# An antibody Fv against a Microbacterium DUF5655 domain-containing protein

The surface this Fv covers is mostly helical and rich in acidic side chains, with a strand along one edge. It belongs to a DUF5655 domain-containing protein from an unclassified Microbacterium, and the sequence may be just one domain.

Target: MDQEPTVEQYLDGKSPEVVALYDRFIELAEGCGPFIYSVNKSAITIKGTRRGFAGVVPGDDHLRGYLDLTRAIGADPRIQRSAPYESRLFVNYFRVTSLDEMDDTFAQWLAEAYEVGRGAHLAGPKQR

Starting Fv: VH: EVQLQQSGAELVKAGASVKLSCPASGLTITDRYMHWVKQRPEQGLEWIGRINADSGVTKFDPKFQGKATITADTSSNTAYLQLSSLTSEDTAVYYCARGGTYYPWYWGQGTTLTVSS VL: DIQMTQSSSSFSVSLGDRVTITCKATEDLSKLLAWYQQKPGSAPRLLISGASFLQTGVPSRFSGSGSGKDYTLSITSLQTEDVATYYCQQAKKYPPTFGGGTKLEIK

In silico complex, binder last:
Amino acid sequence: MDQEPTVEQYLDGKSPEVVALYDRFIELAEGCGPFIYSVNKSAITIKGTRRGFAGVVPGDDHLRGYLDLTRAIGADPRIQRSAPYESRLFVNYFRVTSLDEMDDTFAQWLAEAYEVGRGAHLAGPKQR
Amino acid sequence: EVQLQQSGAELVKAGASVKLSCPASGLTITDRYMHWVKQRPEQGLEWIGRINADSGVTKFDPKFQGKATITADTSSNTAYLQLSSLTSEDTAVYYCARGGTYYPWYWGQGTTLTVSS
Amino acid sequence: DIQMTQSSSSFSVSLGDRVTITCKATEDLSKLLAWYQQKPGSAPRLLISGASFLQTGVPSRFSGSGSGKDYTLSITSLQTEDVATYYCQQAKKYPPTFGGGTKLEIK
């Protein structure tokens, strides 16, 4: 019987340095507000009150993942690519190899994604 | 609001067992690692172990193997620490905490355990 | 186990002081180190993770630095609410061990 993987399975065999990258990502996400996990075969995903907004996959020497924003993140070595996603969003794929890369700028990207997780993007220019 | 509302102070006789509880609100314990930490006034902080409440997998400091058992009840959203064969060395404050894989981030208020002869 | 040593168990300090607390590990930590603040009667509070990453809500007068086996926590302008005991903890190997603590006391 195939079952969805666990966070423990994703982290099994990973170095302390990679586990620290994962833990830092989760720390930053907690700083944004409440969320829940939706772990699947593709990623460790996290969801806000309205929808998923980010996901990560621990590698052997890095953490890769994605952030759902209302914009493409511009040129930055941590961002591997960005693509339109749904009618109002961009998925921004990232890869980090050190804790230093998860700085205030990365934290701001994650905060933007968290607002997508709350559905804030749906309340945009239709406001009067 | 996230809260770890640890059980109240315990006075227990040497040789007995005790089970300390850490009910959580504002988070689901299966989404976090739950840690237990012992503090004695003269000895500082000692990490006991942690549980991934989703998988049930635990890790312990070898010093607490056989002394401590860590469990979680997902239906009550509560982590537990059981201590067996109590001695005066077990008199301490015991903290539960949620955290990352290696260390706590957010701590409960602690439960004072006093072991009497 | 990795042993963590905080060489000073206490400092006498004055308000406005710059205070530096040191922590030494028996092995290289690769900056996988946390700092906690504990006030009397309260639980520890995470201040810094990854040797230098200030937690949300922690005042900017706190900073952490270091690499290898040697780490420091600095407070650039001590306030009354900073009088506490400070612990380091390594996050590289099980069991994640703590330093013995450094208590700040007002002169």
């Amino acid at each position: 019987m195939d079952q969805e993987p666990t966070v423990e399975q994703y982290l099994d065999g990973k170095s302390p340095e990679v586990v620290a990258l994962y833990d830092r990502f989760i720390e930053l996400a907690e700083g944004c507000g409440p969320f829940i996990y939706s772990v699947n075969k593709s990623a460790i995903t996290i969801k806000g009150t309205r929808r998923g907004f980010a996901g990560v996959v621990p590698g052997d020497d890095h953490l890769r993942g994605y952030l759902d924003l209302t914009r493409a993140i511009g040129a930055d070595p941590r961002i591997q690519r960005s693509a339109p996603y749904e009618s109002r969003l961009f998925v921004n794929y990232f890869r980090v190899t050190s804790l230093d890369e998860m700085d205030d700028t990365f934290a701001q990207w994650l905060a933007e994604a968290y607002e997508v997780g709350r559905g804030a993007h749906l309340a945009g220019p239709k406001q009067r | 609001e996230v809260q770890l509302q640890q059980s109240g102070a315990e006075l227990v006789k040497a040789g007995a067992s005790v089970k300390l509880s850490c009910p959580a609100s504002g988070l689901t314990i299966t989404d976090r690692y739950m840690h237990w930490v012992k503090q004695r006034p003269e000895q500082g902080l000692e990490w006991i172990g942690r549980i991934n409440a989703d998988s049930g997998v635990t890790k312990f400091d070898p010093k607490f193997q056989g002394k401590a058992t860590i469990t979680a009840d997902t239906s009550s959203n509560t982590a537990y620490l059981q201590l067996s064969s109590l001695t005066s060395e077990d008199t301490a404050v015991y903290y539960c905490a949620r955290g990352g894989t290696y260390y706590p981030w957010y701590w409960g208020q602690g439960t004072t355990l006093t072991v009497s002869s | 186990d990795i042993q963590m040593t905080q060489s000073s168990s206490s400092f006498s300090v004055s308000l406005g002081d710059r205070v530096t607390i040191t922590c030494k590990a028996t092995e290289d930590l690769s900056k996988l180190l946390a700092w906690y603040q504990q006030k009397p009667g309260s639980a520890p509070r995470l201040l810094i993770s990854g040797a230098s990453f200030l937690q949300t809500g922690v005042p900017s007068r706190f900073s952490g630095s270091g690499s290898g086996k040697d780490y420091t926590l600095s407070i650039t302008s001590l306030q009354t609410e900073d009088v506490a005991t400070y612990y380091c903890q390594q996050a590289k190997k099980y069991p994640p061990t703590f330093g013995g603590g450094t208590k700040l006391e007002i002169k």

All structures and binding effects here come from computation, with nothing measured. Numbering is sequential along each chain. Antibody residues are marked heavy or light, and unmarked residues are the target's. Each step is compared with the current lead, initially the starting Fv.

## The helix from P16 to G31

Step 1 combines heavy G to L at position 100 with light S to P at position 30, and computed binding stays about level. In CDR-H3, leucine reaches D23, I26 and E27, where glycine only grazed D23. In CDR-L1, proline stays against E17 but cannot keep serine's hydrogen bond to it. Gains and losses may cancel, and neither mutation is kept.

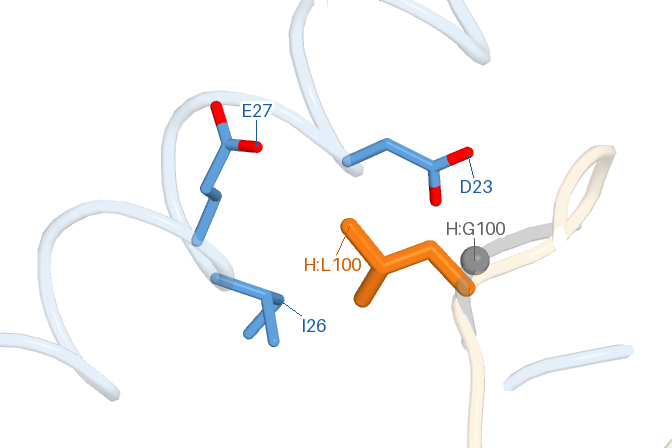
Heavy G to L at position 100 beside D23, I26 and E27, with the old side chain gray, the new one orange and target residues blue. In every panel, a dashed line is a polar contact in that particular model; the discussion ignores those that don't recur across predictions.

Step 2 pairs heavy W to D at position 105 with light F to K at position 53. The variant ranks far worse and is dropped. The tryptophan lay across D23, I26, E27 and E30, while the CDR-L2 phenylalanine covered R24, L99 and D100. The variant cannot be placed reliably, so its contacts are unknown. Losing both rings and bringing aspartate toward an acidic helix are plausible causes, but cannot be separated.

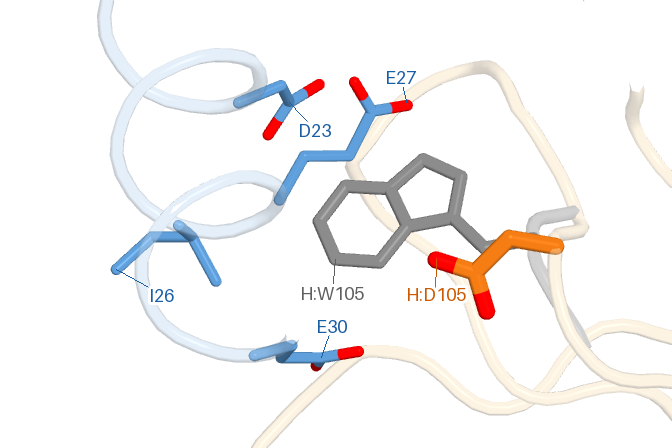
Heavy W to D at position 105, overlaid on the earlier design's pose, with target D23, I26, E27 and E30.

Step 3, light Q to Y at position 55, is predicted to strengthen binding. This CDR-L2 glutamine only brushed R24 and E27, whereas tyrosine rests against E27, and heavy R32 picks up F35. The larger ring probably fills space at the interface edge. This becomes the current lead.

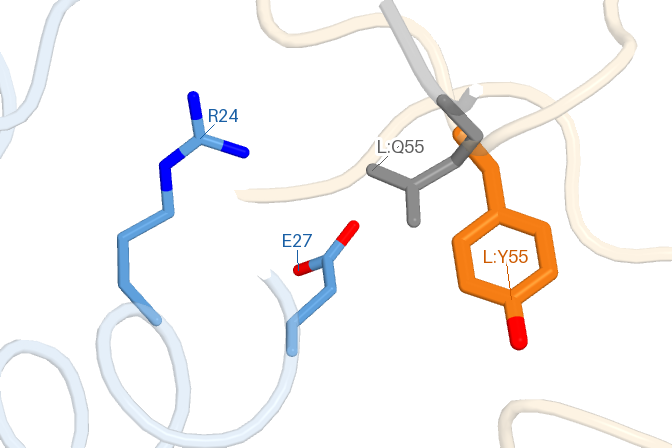
Light Q to Y at position 55, with target R24 and E27.

In step 4, light L to N at position 32 sends computed binding down. The CDR-L1 leucine sat against P16 and E17, while asparagine leaves them and only skims A20 and L99. A shorter, polar side chain seems a poor partner for the proline ring, despite new heavy-chain hydrogen bonds to E27 and E30. Leucine stays.

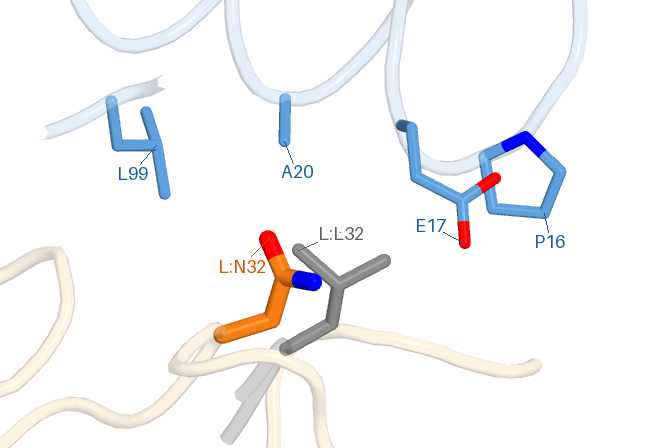
Light L to N at position 32, with target P16, E17, A20 and L99.

## Around E8, P16 and Y37

Step 5 is heavy N to A at position 52, and the predicted effect is positive. Alanine gives up a CDR-H2 hydrogen bond to E8 but still touches it. Meanwhile heavy R50 forms a salt bridge with E8, heavy Y33 meets L11 and heavy D54 meets T6. The smaller side chain may let its neighbors settle more favorably. Alanine joins the current lead.

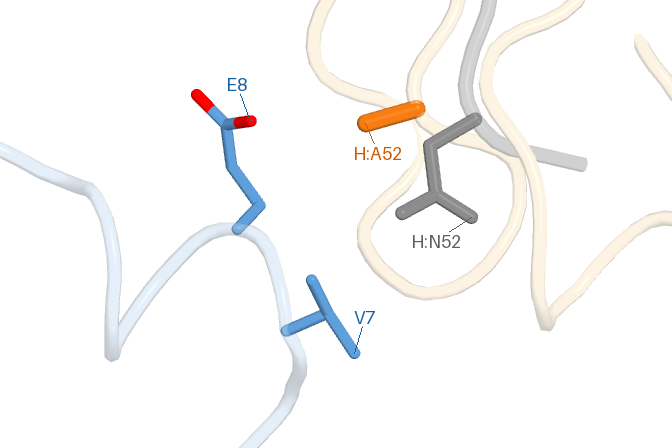
Heavy N to A at position 52, with target V7 and E8.

Step 6 brings heavy S to T at position 55 together with light L to A at position 32, which is predicted to weaken binding greatly. Threonine keeps serine's contact with T6 but loses E8. Alanine gives up P16 and E17 and hardly reaches A20 and L99. The resemblance to step 4 casts suspicion on the missing leucine, though threonine may contribute. Both are discarded.

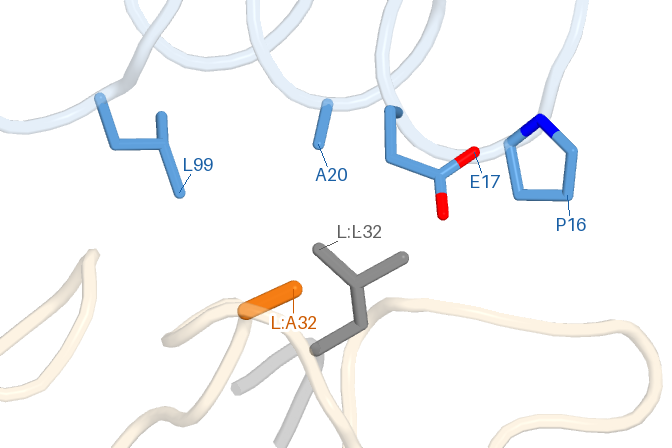
Light L to A at position 32, with target P16, E17, A20 and L99.

With heavy D to N at position 31, step 7 ranks better and becomes the current lead. The CDR-H1 aspartate touched Y37 and made a backbone hydrogen bond to it. Asparagine loses that bond, stays against Y37 and adds V7. The two side chains are nearly the same size, so shedding a negative charge near an acidic target is a reasonable explanation.

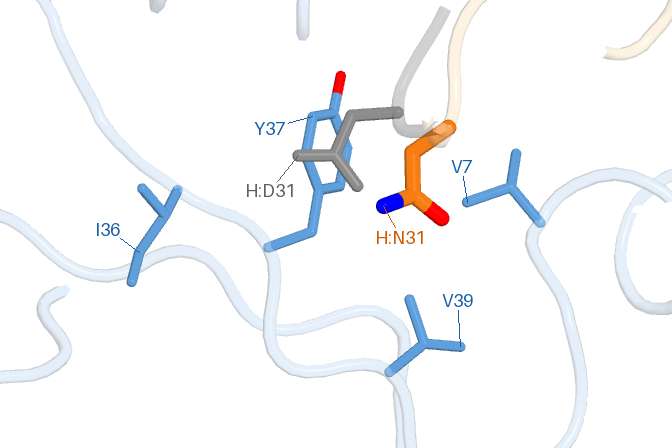
Heavy D to N at position 31, with target V7, I36, Y37 and V39.

## CDR-H3 and CDR-L1 along the helix

Step 8 makes heavy G to A at position 100 and heavy W to H at position 105. Computed binding goes up, and both enter the current lead. Alanine's methyl group turns a glancing contact with D23 into a closer one. Histidine trades tryptophan's broad coverage for contact with E27, including a hydrogen bond. Heavy Y103 also bonds to E27, and heavy R32 reaches I26. A polar ring may suit this acidic patch, but neither mutation is tested alone.

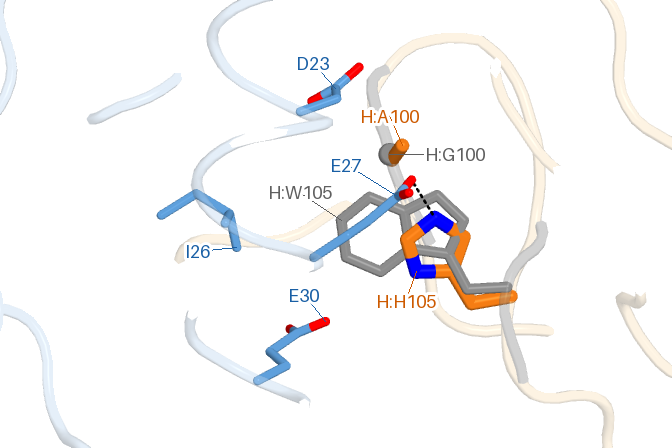
Heavy W to H at position 105 and heavy G to A at position 100, with target D23, I26, E27 and E30.

Step 9, light L to V at position 32, is expected to hurt badly. Valine touches A20 in place of P16 and E17. Heavy Y102 also loses P16, and light S30 loses its hydrogen bond to E17. Being hydrophobic is apparently not enough: valine, alanine and asparagine all seem to lack leucine's nonpolar reach. The current lead stands.

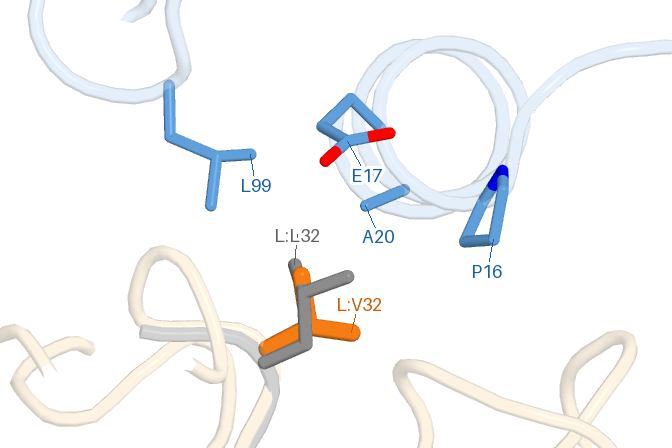
Light L to V at position 32, with target P16, E17, A20 and L99.

## The edge from T6 to Y37

Step 10 tries heavy Y to R at position 33 with heavy S to P at position 55, and the ranking hardly moves. Arginine swaps tyrosine's L11 contact for a salt bridge with E8. Proline sits against T6 and E8 without serine's hydrogen bond to E8. Heavy Y103 and H105 also lose their bonds to E27, perhaps offsetting the new charge pairing. Neither mutation is carried forward.

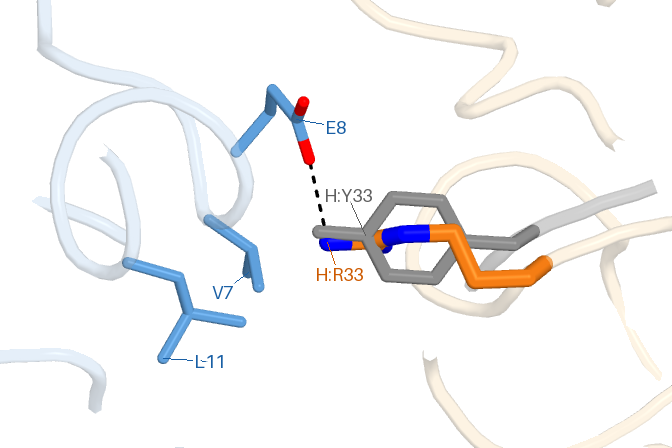
Heavy Y to R at position 33, with target V7, E8 and L11.

Step 11 is heavy N to D at position 31, and the predicted effect is negative. Both residues touch Y37, so local packing does not explain the drop, although heavy S55 loses its bond to E8. This reversal of step 7 supports the inference that negative charge is unwelcome here. Asparagine stays.

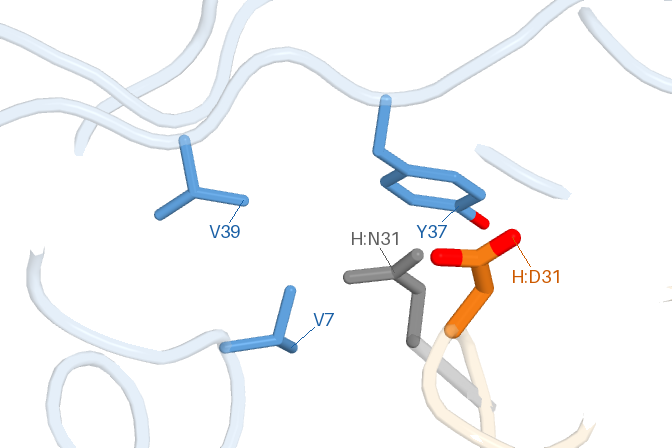
Heavy N to D at position 31, with target V7, Y37 and V39.

## The P16 end of the helix

Heavy Y to V at position 102, in step 12, is predicted to weaken binding. The CDR-H3 tyrosine covered P16 and V19, whereas valine just grazes V19 and D23. Heavy-chain hydrogen bonds to E8 and E27 also go. Aromatic rings fit well against proline, and valine is probably too short to substitute. The mutation is dropped.

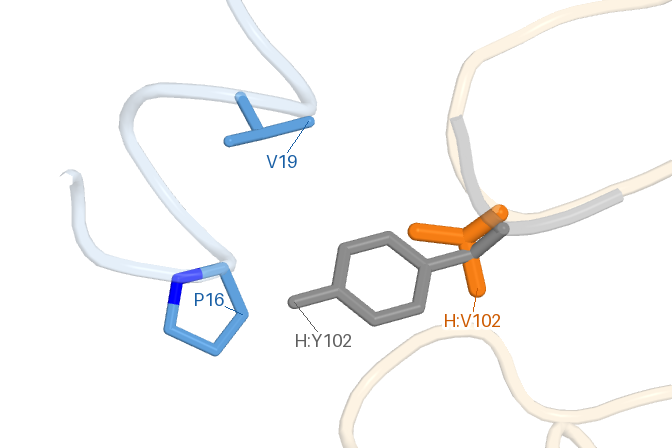
Heavy Y to V at position 102, with target P16 and V19.

Step 13 joins heavy A to N at position 100 with light K to L at position 92. The pair ranks worse and is set aside. Asparagine keeps alanine's contact with D23 and adds a hydrogen bond. In CDR-L3, leucine keeps lysine's contact with P16 but forfeits its salt bridge to E17, and light S30 loses its bond there too. Either mutation could be responsible.

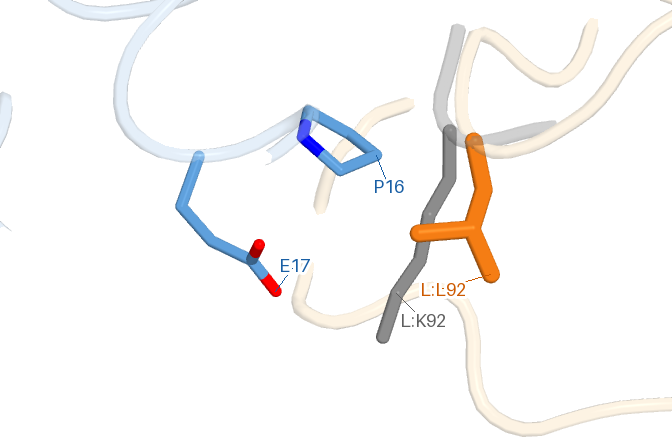
Light K to L at position 92, with target P16 and E17.

Step 14, light K to Y at position 92, leaves computed binding essentially unchanged, so lysine stays. Tyrosine also holds P16 and gives up the E17 salt bridge. That bridge therefore looks dispensable, at least with a ring in its place, and its loss alone may not explain step 13.

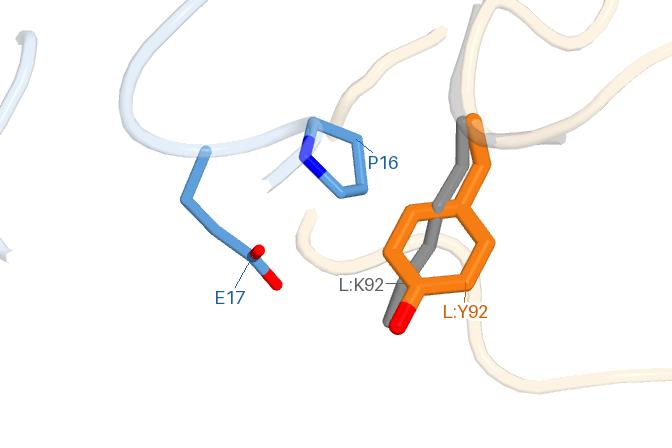
Light K to Y at position 92, with target P16 and E17.

## What the predictions favor

The best design comes from step 8. It carries heavy N31, A52, A100 and H105 plus light Y55, ranks far better than the start, and has a confidently predicted interface.

Final Fv: VH: EVQLQQSGAELVKAGASVKLSCPASGLTITNRYMHWVKQRPEQGLEWIGRIAADSGVTKFDPKFQGKATITADTSSNTAYLQLSSLTSEDTAVYYCARGATYYPHYWGQGTTLTVSS VL: DIQMTQSSSSFSVSLGDRVTITCKATEDLSKLLAWYQQKPGSAPRLLISGASFLYTGVPSRFSGSGSGKDYTLSITSLQTEDVATYYCQQAKKYPPTFGGGTKLEIK

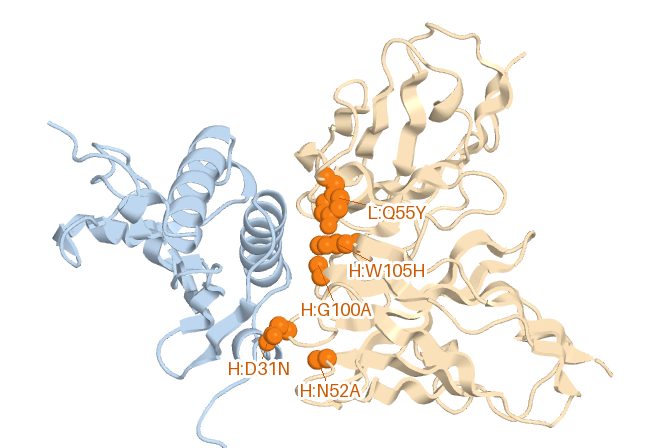
The whole final complex, with the target pale blue, the Fv pale orange and side chains that differ from the start as orange spheres.

Around P16, the predictions favor nonpolar reach: leucine at light 32 and an aromatic ring at heavy 102, which also covers V19. Light 92 accepts lysine or tyrosine.

Further along the helix, they favor hydrogen-bond donors and positive charge. Heavy Y103, heavy H105 and light S49 bond to E27, while heavy R32 and R98 pair with E30. Alanine at heavy 100 fits against D23, though its benefit is seen only alongside heavy H105. Light F53 covers R24 and L99. Tyrosine is preferred to glutamine at light 55, even though its E27 contact is absent from the final model.

At the edge, small alanine at heavy 52 suits E8, and neutral asparagine at heavy 31 suits Y37. The predictions argue against aspartate at heavy 31, shorter side chains at light 32 or heavy 102, and replacing the rings at heavy 105 and light 53 with aspartate and lysine together. An added hydrogen bond or salt bridge is no guarantee of better computed binding.